Biochemist: Which surface of the target does the binder cover?

Structural biologist: A helix and the neighboring strands of translation initiation factor IF-3 from Chloroflexota, where hydrophobic side chains lie among charged ones. Every structure and binding outcome here is computed, not measured.

Biochemist: The target sequence is: MAVGQRIPHIARDYRINRQIRVPEVRIIEEDGSGVVLDFQAALEMAEEQGLDLVEVAPNQTPPVCKLLDYGRFKFVQQKRERDAKKGQARNELREVRLSMKIGEHDFLSKIKRARDLLAGGAKVKVTVRFRGREIAHPELAIKLLRQAAEALADGAKLERKPMMEARSLSIILAPDEVAVAASARASAPSEGN

The starting minibinder, 63 residues long, is: QSEEEEMIRTVLPRLGLTPSELEKLSINSLEILESFVEFMIQQGGSESYKPLYERIKRILERR

Co-folded model of the target and the binder:
């Protein structure tokens, strides 16, 4: 598969050292400067510095290489890919719908779903839909939304206050590392003061 | 003050709460409740909900 047109999140194994099978390489430094060397000279340069010769752009002419610690490089690449996946999930908005007459079992099931979505980094819109005359009595919808927010409080923060849209009332909850830190701080010695 | 407490006791059951439960609500729940009570005041329910609104704000300030 060609470099530069790849599906995001596919990890690459780079050719290093003697796995590289070309007569010449371009070596680039961290400052962006580069020099073209024959392969054997590049390999010797890497060995003298105690580094690996890593083919980072094999489809260039000549292929582009860097001198670096490959184990460290691969670790950083894998960490960056994991962090990008978390960031993508944190940008998603998912919805959990509650009926006005929801039973306790179904409510707890919806809360578990919301908790799983928040744990995966997604924001969750919790929605209560009014049917018929129920819109005249929004108190029960507010109670349901408040109970959902309470059940999720140790892992989520209220991002959007209650909003009425046509015949629905909703809130948005976001994953909240600050809420986790605040909970840990509340159990610390400051409670004893 | 005693009049404030009585008005709060009158309104809280409409919201499914007791006075002791109100003090223990999470910040998220208090903000949801504050938003709703503020809306009710704007819709002309100000006399019934004003003492509760002020109580919620004081609880939030203590947090």

So residues numbered above 100 are the target's. What about p.Leu33Phe in the binder?

Structural biologist: Leu33, in helix 3, has no lasting target contact. The mutant ranks far worse than the start. Phe33 reaches Ile142 and Arg146, but binder Leu15, Leu17 and Ile32 lose their contacts with that arginine, suggesting the ring disturbs their fit.

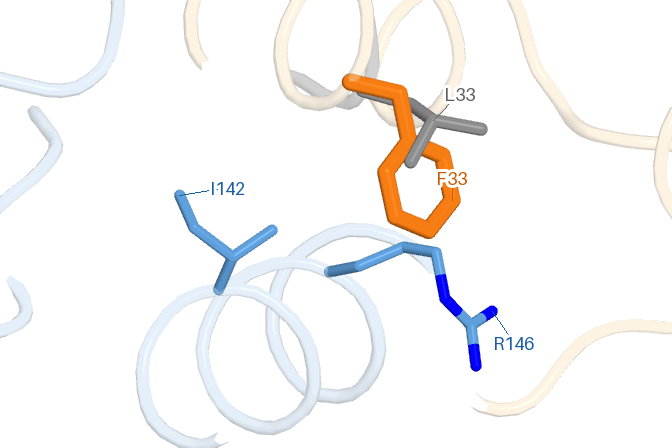
The p.Leu33Phe edit near Ile142 and Arg146, with the old side chain gray, the new one orange and target residues blue. In every panel, a dashed line is a polar contact in that particular model; the text follows the consensus of the predictions, so the two can differ.

Biochemist: And p.Ser29Ala?

Structural biologist: Ser29, also in helix 3, rests against Arg146 and hydrogen-bonds to its backbone and to Glu150. The edit is computed to be favorable, giving a new working design. Ala29 packs against both residues without those bonds. Alanine's preference for helices may outweigh losing the hydroxyl.

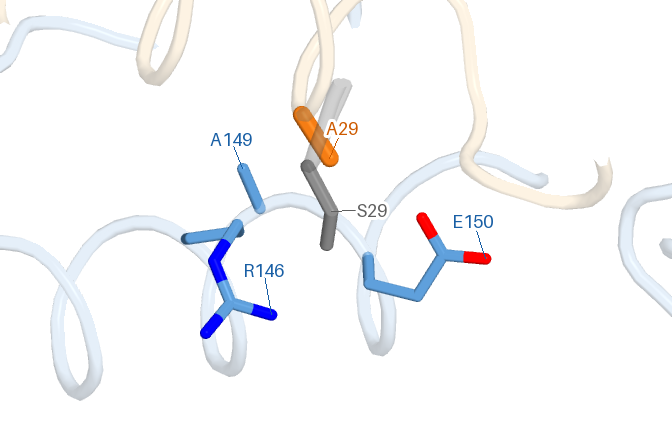
The p.Ser29Ala edit with Arg146, Ala149 and Glu150.

Biochemist: What does p.Leu15Gln/p.Ala29Glu/p.Ile32Asp do?

Structural biologist: Leu15, in helix 1, makes a backbone hydrogen bond to Arg146. Ala29 touches Arg146 and Glu150, while Ile32 nestles among Ile142, Arg146, Leu158, Pro162 and Ile171. This mutant falls far behind in the prediction, with no reliable placement on the target. Burying aspartate and putting glutamate beside Glu150 could both be costly.

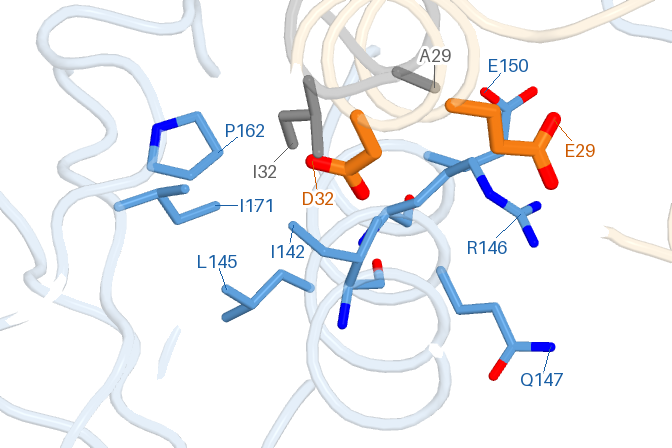
The p.Ala29Glu/p.Ile32Asp edits laid onto the earlier pose, near Ile142, Arg146 and Glu150.

Biochemist: How about p.Leu33Phe with Ala29 present?

Structural biologist: Here Leu33 only grazes Arg146. Again the mutant ranks far worse. Phe33 lies against the arginine and Ile32 loses it, so in this setting the ring may compete with its neighbor.

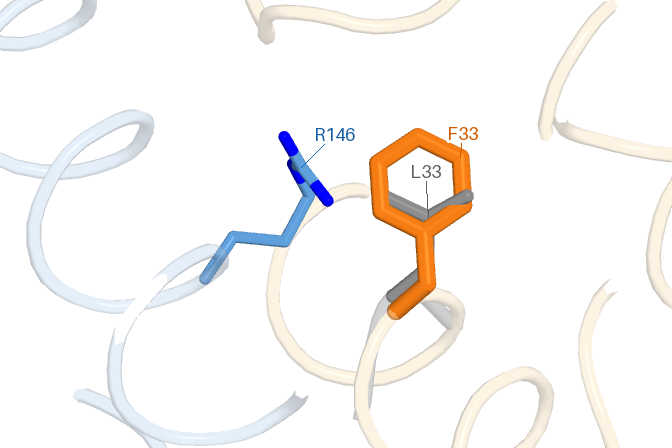
The p.Leu33Phe edit beside Arg146, with the old binder laid onto the new pose.

Biochemist: And p.Leu17Met/p.Ile32Met/p.Phe36Tyr?

Structural biologist: Leu17, in a loop, leans on Arg146. Ile32 fills its largely hydrophobic site, and Phe36 covers Pro138, Glu139 and Ile142. The combination is computed to be highly unfavorable. Its position on the target is uncertain, so contacts cannot identify the cause.

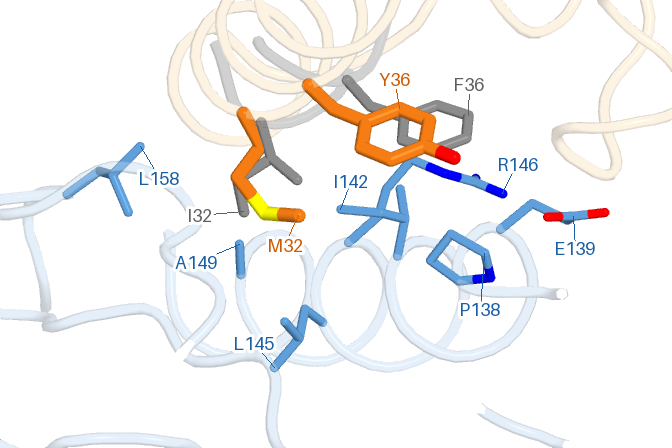
The p.Ile32Met/p.Phe36Tyr edits near Pro138, Ile142, Arg146 and Leu158.

Biochemist: What happens with p.Leu17Glu/p.Asn28Ile?

Structural biologist: Leu17 contacts Arg146. Asn28, in helix 3, touches Lys157 and Leu158 and hydrogen-bonds to the backbone of Ala156 and Leu158. The mutant is predicted to bind much more weakly. Glu17 gains a salt bridge with Arg146, and Ile28 meets Ala149, Ala153 and Lys157. Isoleucine's side chain cannot hydrogen-bond to the strand, a plausible cost, though the edits aren't separated.

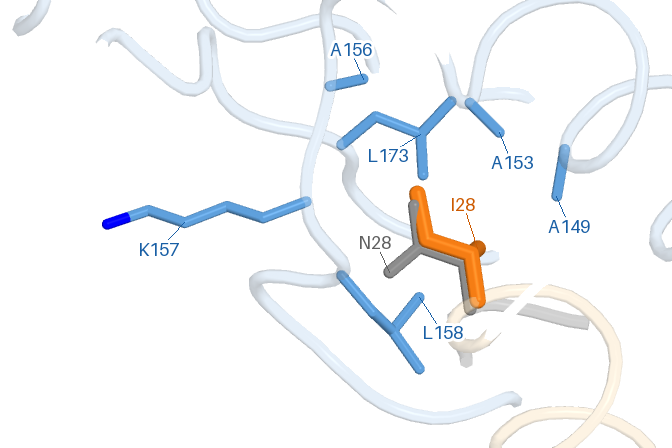
The p.Asn28Ile edit among Ala149, Ala153, Ala156, Lys157 and Leu158.

Biochemist: What about p.Arg14Glu/p.Phe36Leu?

Structural biologist: Arg14, in helix 1, brushes Glu139, and Phe36 sits over Pro138, Glu139 and Ile142. The pair comes out ahead in the prediction and joins the working design. The binder shifts: Leu36 settles against Ile142, Leu145, Arg146 and Pro162, while Glu14 merely skims Glu139 and Lys143. Binder Ser26 loses its bonds to Glu150, Leu25 packs there, and Asn28 exchanges its Leu158 backbone bond for one to Ala153. Leucine may fit better between helix and strands, but either edit could contribute.

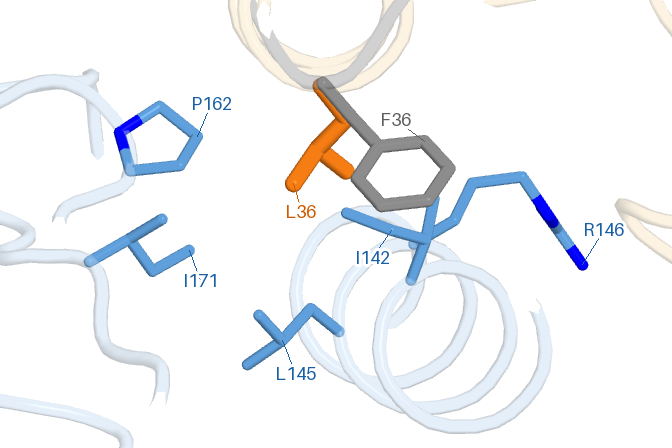
The p.Phe36Leu edit near Ile142, Leu145, Arg146 and Pro162, with the old binder laid onto the new pose.

Biochemist: And p.Phe39Trp?

Structural biologist: Phe39 lies against Ile142, Pro162, Met164 and Leu169. The mutant ranks about the same, so phenylalanine stays. Tryptophan keeps those partners and adds Pro138; this nonpolar patch apparently accepts either ring.

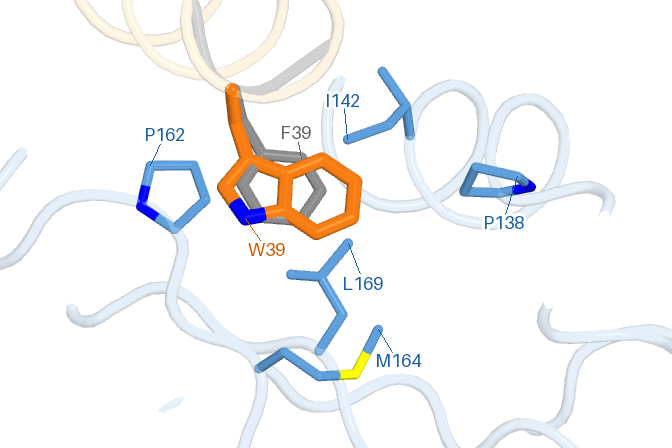
The p.Phe39Trp edit with Pro138, Ile142, Pro162, Met164 and Leu169.

Biochemist: How does p.Leu15Met/p.Leu17Lys fare?

Structural biologist: Both leucines engage Arg146, Leu15 through its backbone and Leu17 by packing. Weaker binding is predicted. Met15 touches Ile142 and Arg146 but lacks the hydrogen bond. Lys17 pairs with Glu150 yet brings positive charge close to Arg146, which may offset that gain.

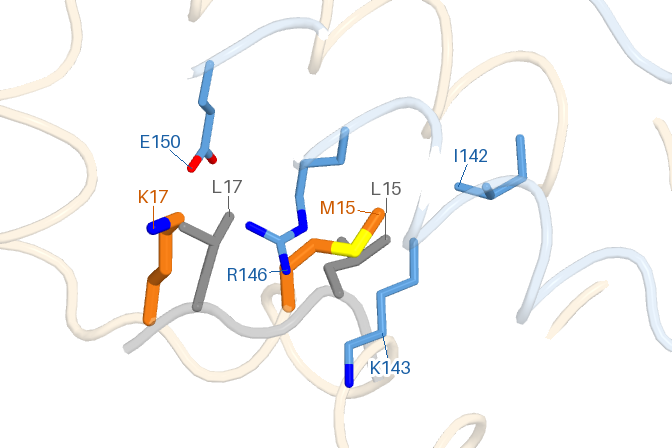
The p.Leu15Met/p.Leu17Lys edits near Ile142, Lys143, Arg146 and Glu150.

Biochemist: What about p.Ser35Ala?

Structural biologist: Ser35, in helix 3, touches Pro162. The prediction is essentially level, and serine is kept. Alanine makes the same contact, suggesting the hydroxyl matters little.

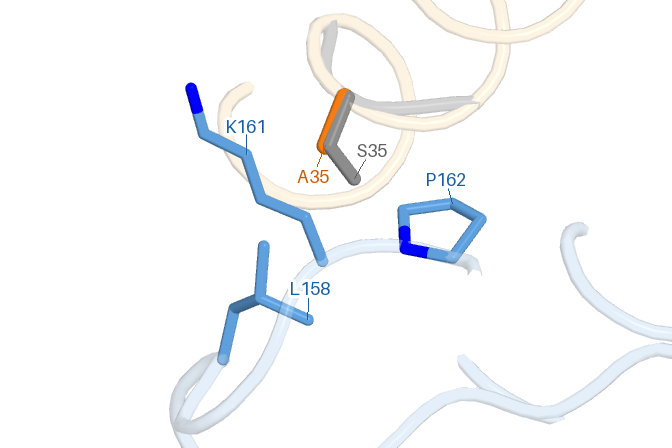
The p.Ser35Ala edit with Leu158, Lys161 and Pro162.

Biochemist: And p.Gly16Tyr/p.Ile32Met?

Structural biologist: Gly16, in a loop, lightly touches Lys143 and Arg146, and Ile32 now sits against Ala149, Leu158 and Leu173. The mutant ranks far worse. Tyr16 finds no consistent partner, while Met32 leaves Leu158 and extends toward Ala153, Ala156 and Lys157. The binder moves, and Leu15 and Leu17 release Arg146. The loop may need glycine's flexibility, or methionine may fit poorly.

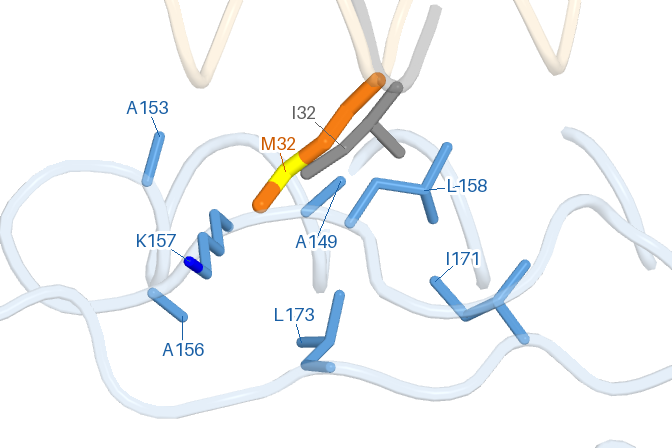
The p.Ile32Met edit among Ala149, Ala153, Lys157, Leu158 and Leu173.

Biochemist: What does p.Pro13Ala/p.Leu33Phe/p.Phe39Trp give?

Structural biologist: Pro13, in helix 1, has no regular target partner. Leu33 now packs against Arg146, and Phe39 occupies the patch around Met164. This mutant is predicted to bind more tightly and becomes the working design. Ala13 stays off the target, Phe33 retains Arg146, Trp39 adds Pro138, and Leu15 gains Ile142 and Lys143. Removing proline may steady helix 1, and the shifted pose with Leu36 may accommodate the previously unfavorable Phe33. No single edit can take the credit.

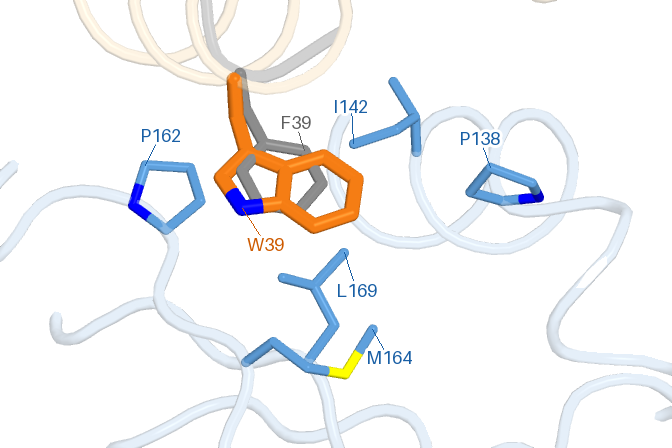
The p.Phe39Trp edit among Pro138, Ile142, Pro162, Met164 and Leu169.

Biochemist: And p.Ala29Gly/p.Ile32Val/p.Phe33Ile?

Structural biologist: Ala29 now just grazes Glu150 and Ala153, Ile32 contacts Ala149, Leu158 and Leu173, and Phe33 rests on Arg146. The prediction puts this mutant far behind. The binder repositions: Gly29 makes only slight contact, Val32 meets Arg146, Leu158 and Pro162, and Ile33 keeps Arg146. Leu15 loses Ile142 and Lys143. Smaller side chains that favor helices less may loosen helix 3's fit.

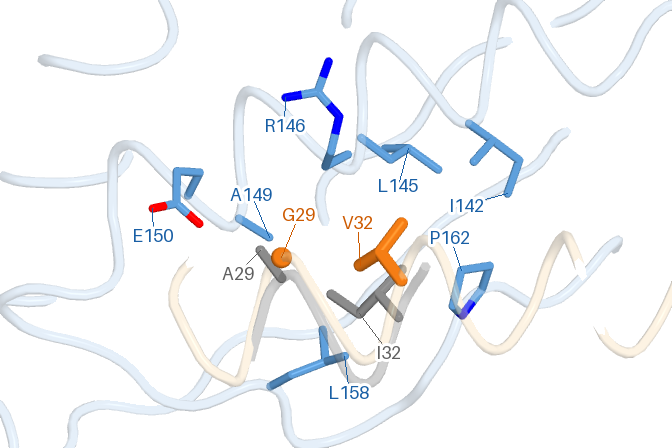
The p.Ala29Gly/p.Ile32Val edits near Arg146, Glu150 and Leu158, with the old binder laid onto the new pose.

Biochemist: What about p.Leu15Glu/p.Asn28Val/p.Tyr49His?

Structural biologist: Leu15 packs against Ile142 and Lys143 and bonds to Arg146. Asn28 hydrogen-bonds to Asp176 and the backbone of Ala153 and Ala156. Tyr49, in helix 4, hardly reaches Glu139. Together the edits are computed to be strongly unfavorable. Glu15 keeps only the backbone bond, Val28 only touches Ala153, and His49 has no stable contact. Lost packing and hydrogen bonds probably both matter.

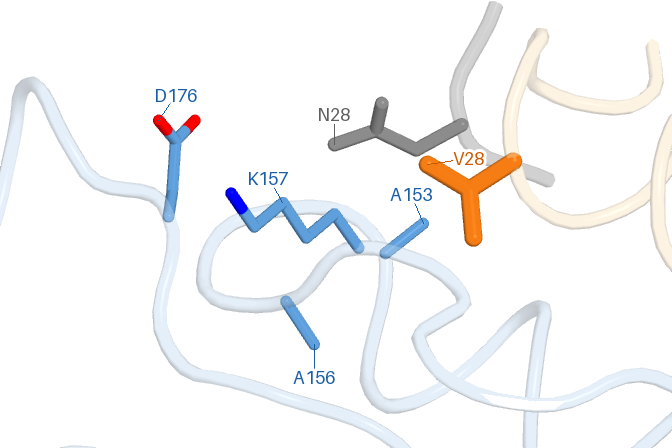
The p.Asn28Val edit with Ala153, Ala156, Lys157 and Asp176.

Biochemist: And p.Ser35Met/p.Trp39Thr?

Structural biologist: Ser35 touches Pro162, and Trp39 spans Pro138, Ile142, Pro162, Met164 and Leu169. The mutant ranks worse. Met35 adds Leu158 and Lys161, but Thr39 keeps only Pro162, and binder Glu38 loses its salt bridge with Lys161. Threonine is probably too small to cover the patch.

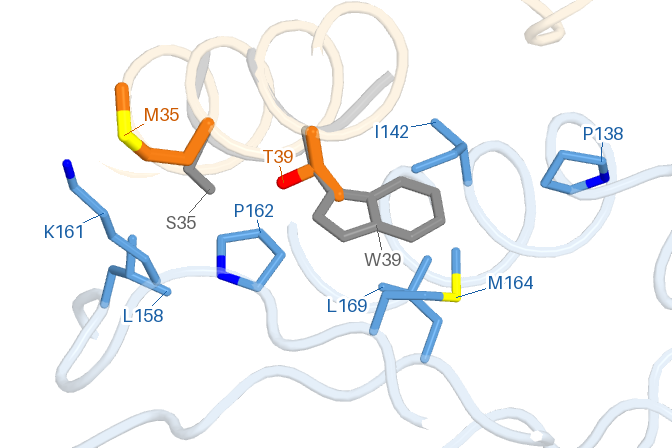
The p.Ser35Met/p.Trp39Thr edits near Ile142, Lys161, Pro162 and Met164.

Biochemist: Which design is best overall?

Structural biologist: The one carrying p.Pro13Ala/p.Arg14Glu/p.Ser29Ala/p.Leu33Phe/p.Phe36Leu/p.Phe39Trp. It ranks far better than the start, with a confidently predicted interface.

Its sequence is: QSEEEEMIRTVLAELGLTPSELEKLSINALEIFESLVEWMIQQGGSESYKPLYERIKRILERR

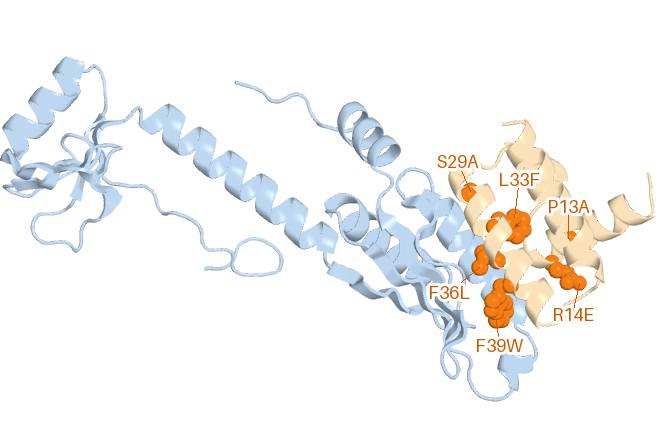
The final complex, with the target pale blue, the binder pale orange and side chains that differ from the start as orange spheres.

Biochemist: What does this target want from a binder?

Structural biologist: The predictions favor a helix laying Ile32, Leu36 and an aromatic residue at 39 along the hydrophobic surface formed by target Ile142, Leu145, Leu158, Pro162 and Met164. Binder Asn28 supplies hydrogen bonds at the strand edge, Glu38 pairs with Lys161, and Leu15 and Leu17 hold Arg146. Alanine suits position 29, and serine or alanine suits 35. Phe33 appears acceptable only in the later setting, alongside Leu36, Ala13 and Trp39.

The predictions disfavor replacing Ile32, making position 28 hydrophobic, shrinking 39 or putting charges at 15 and 17, even where a salt bridge forms. Those cautions come from combined edits, so each position's share remains uncertain.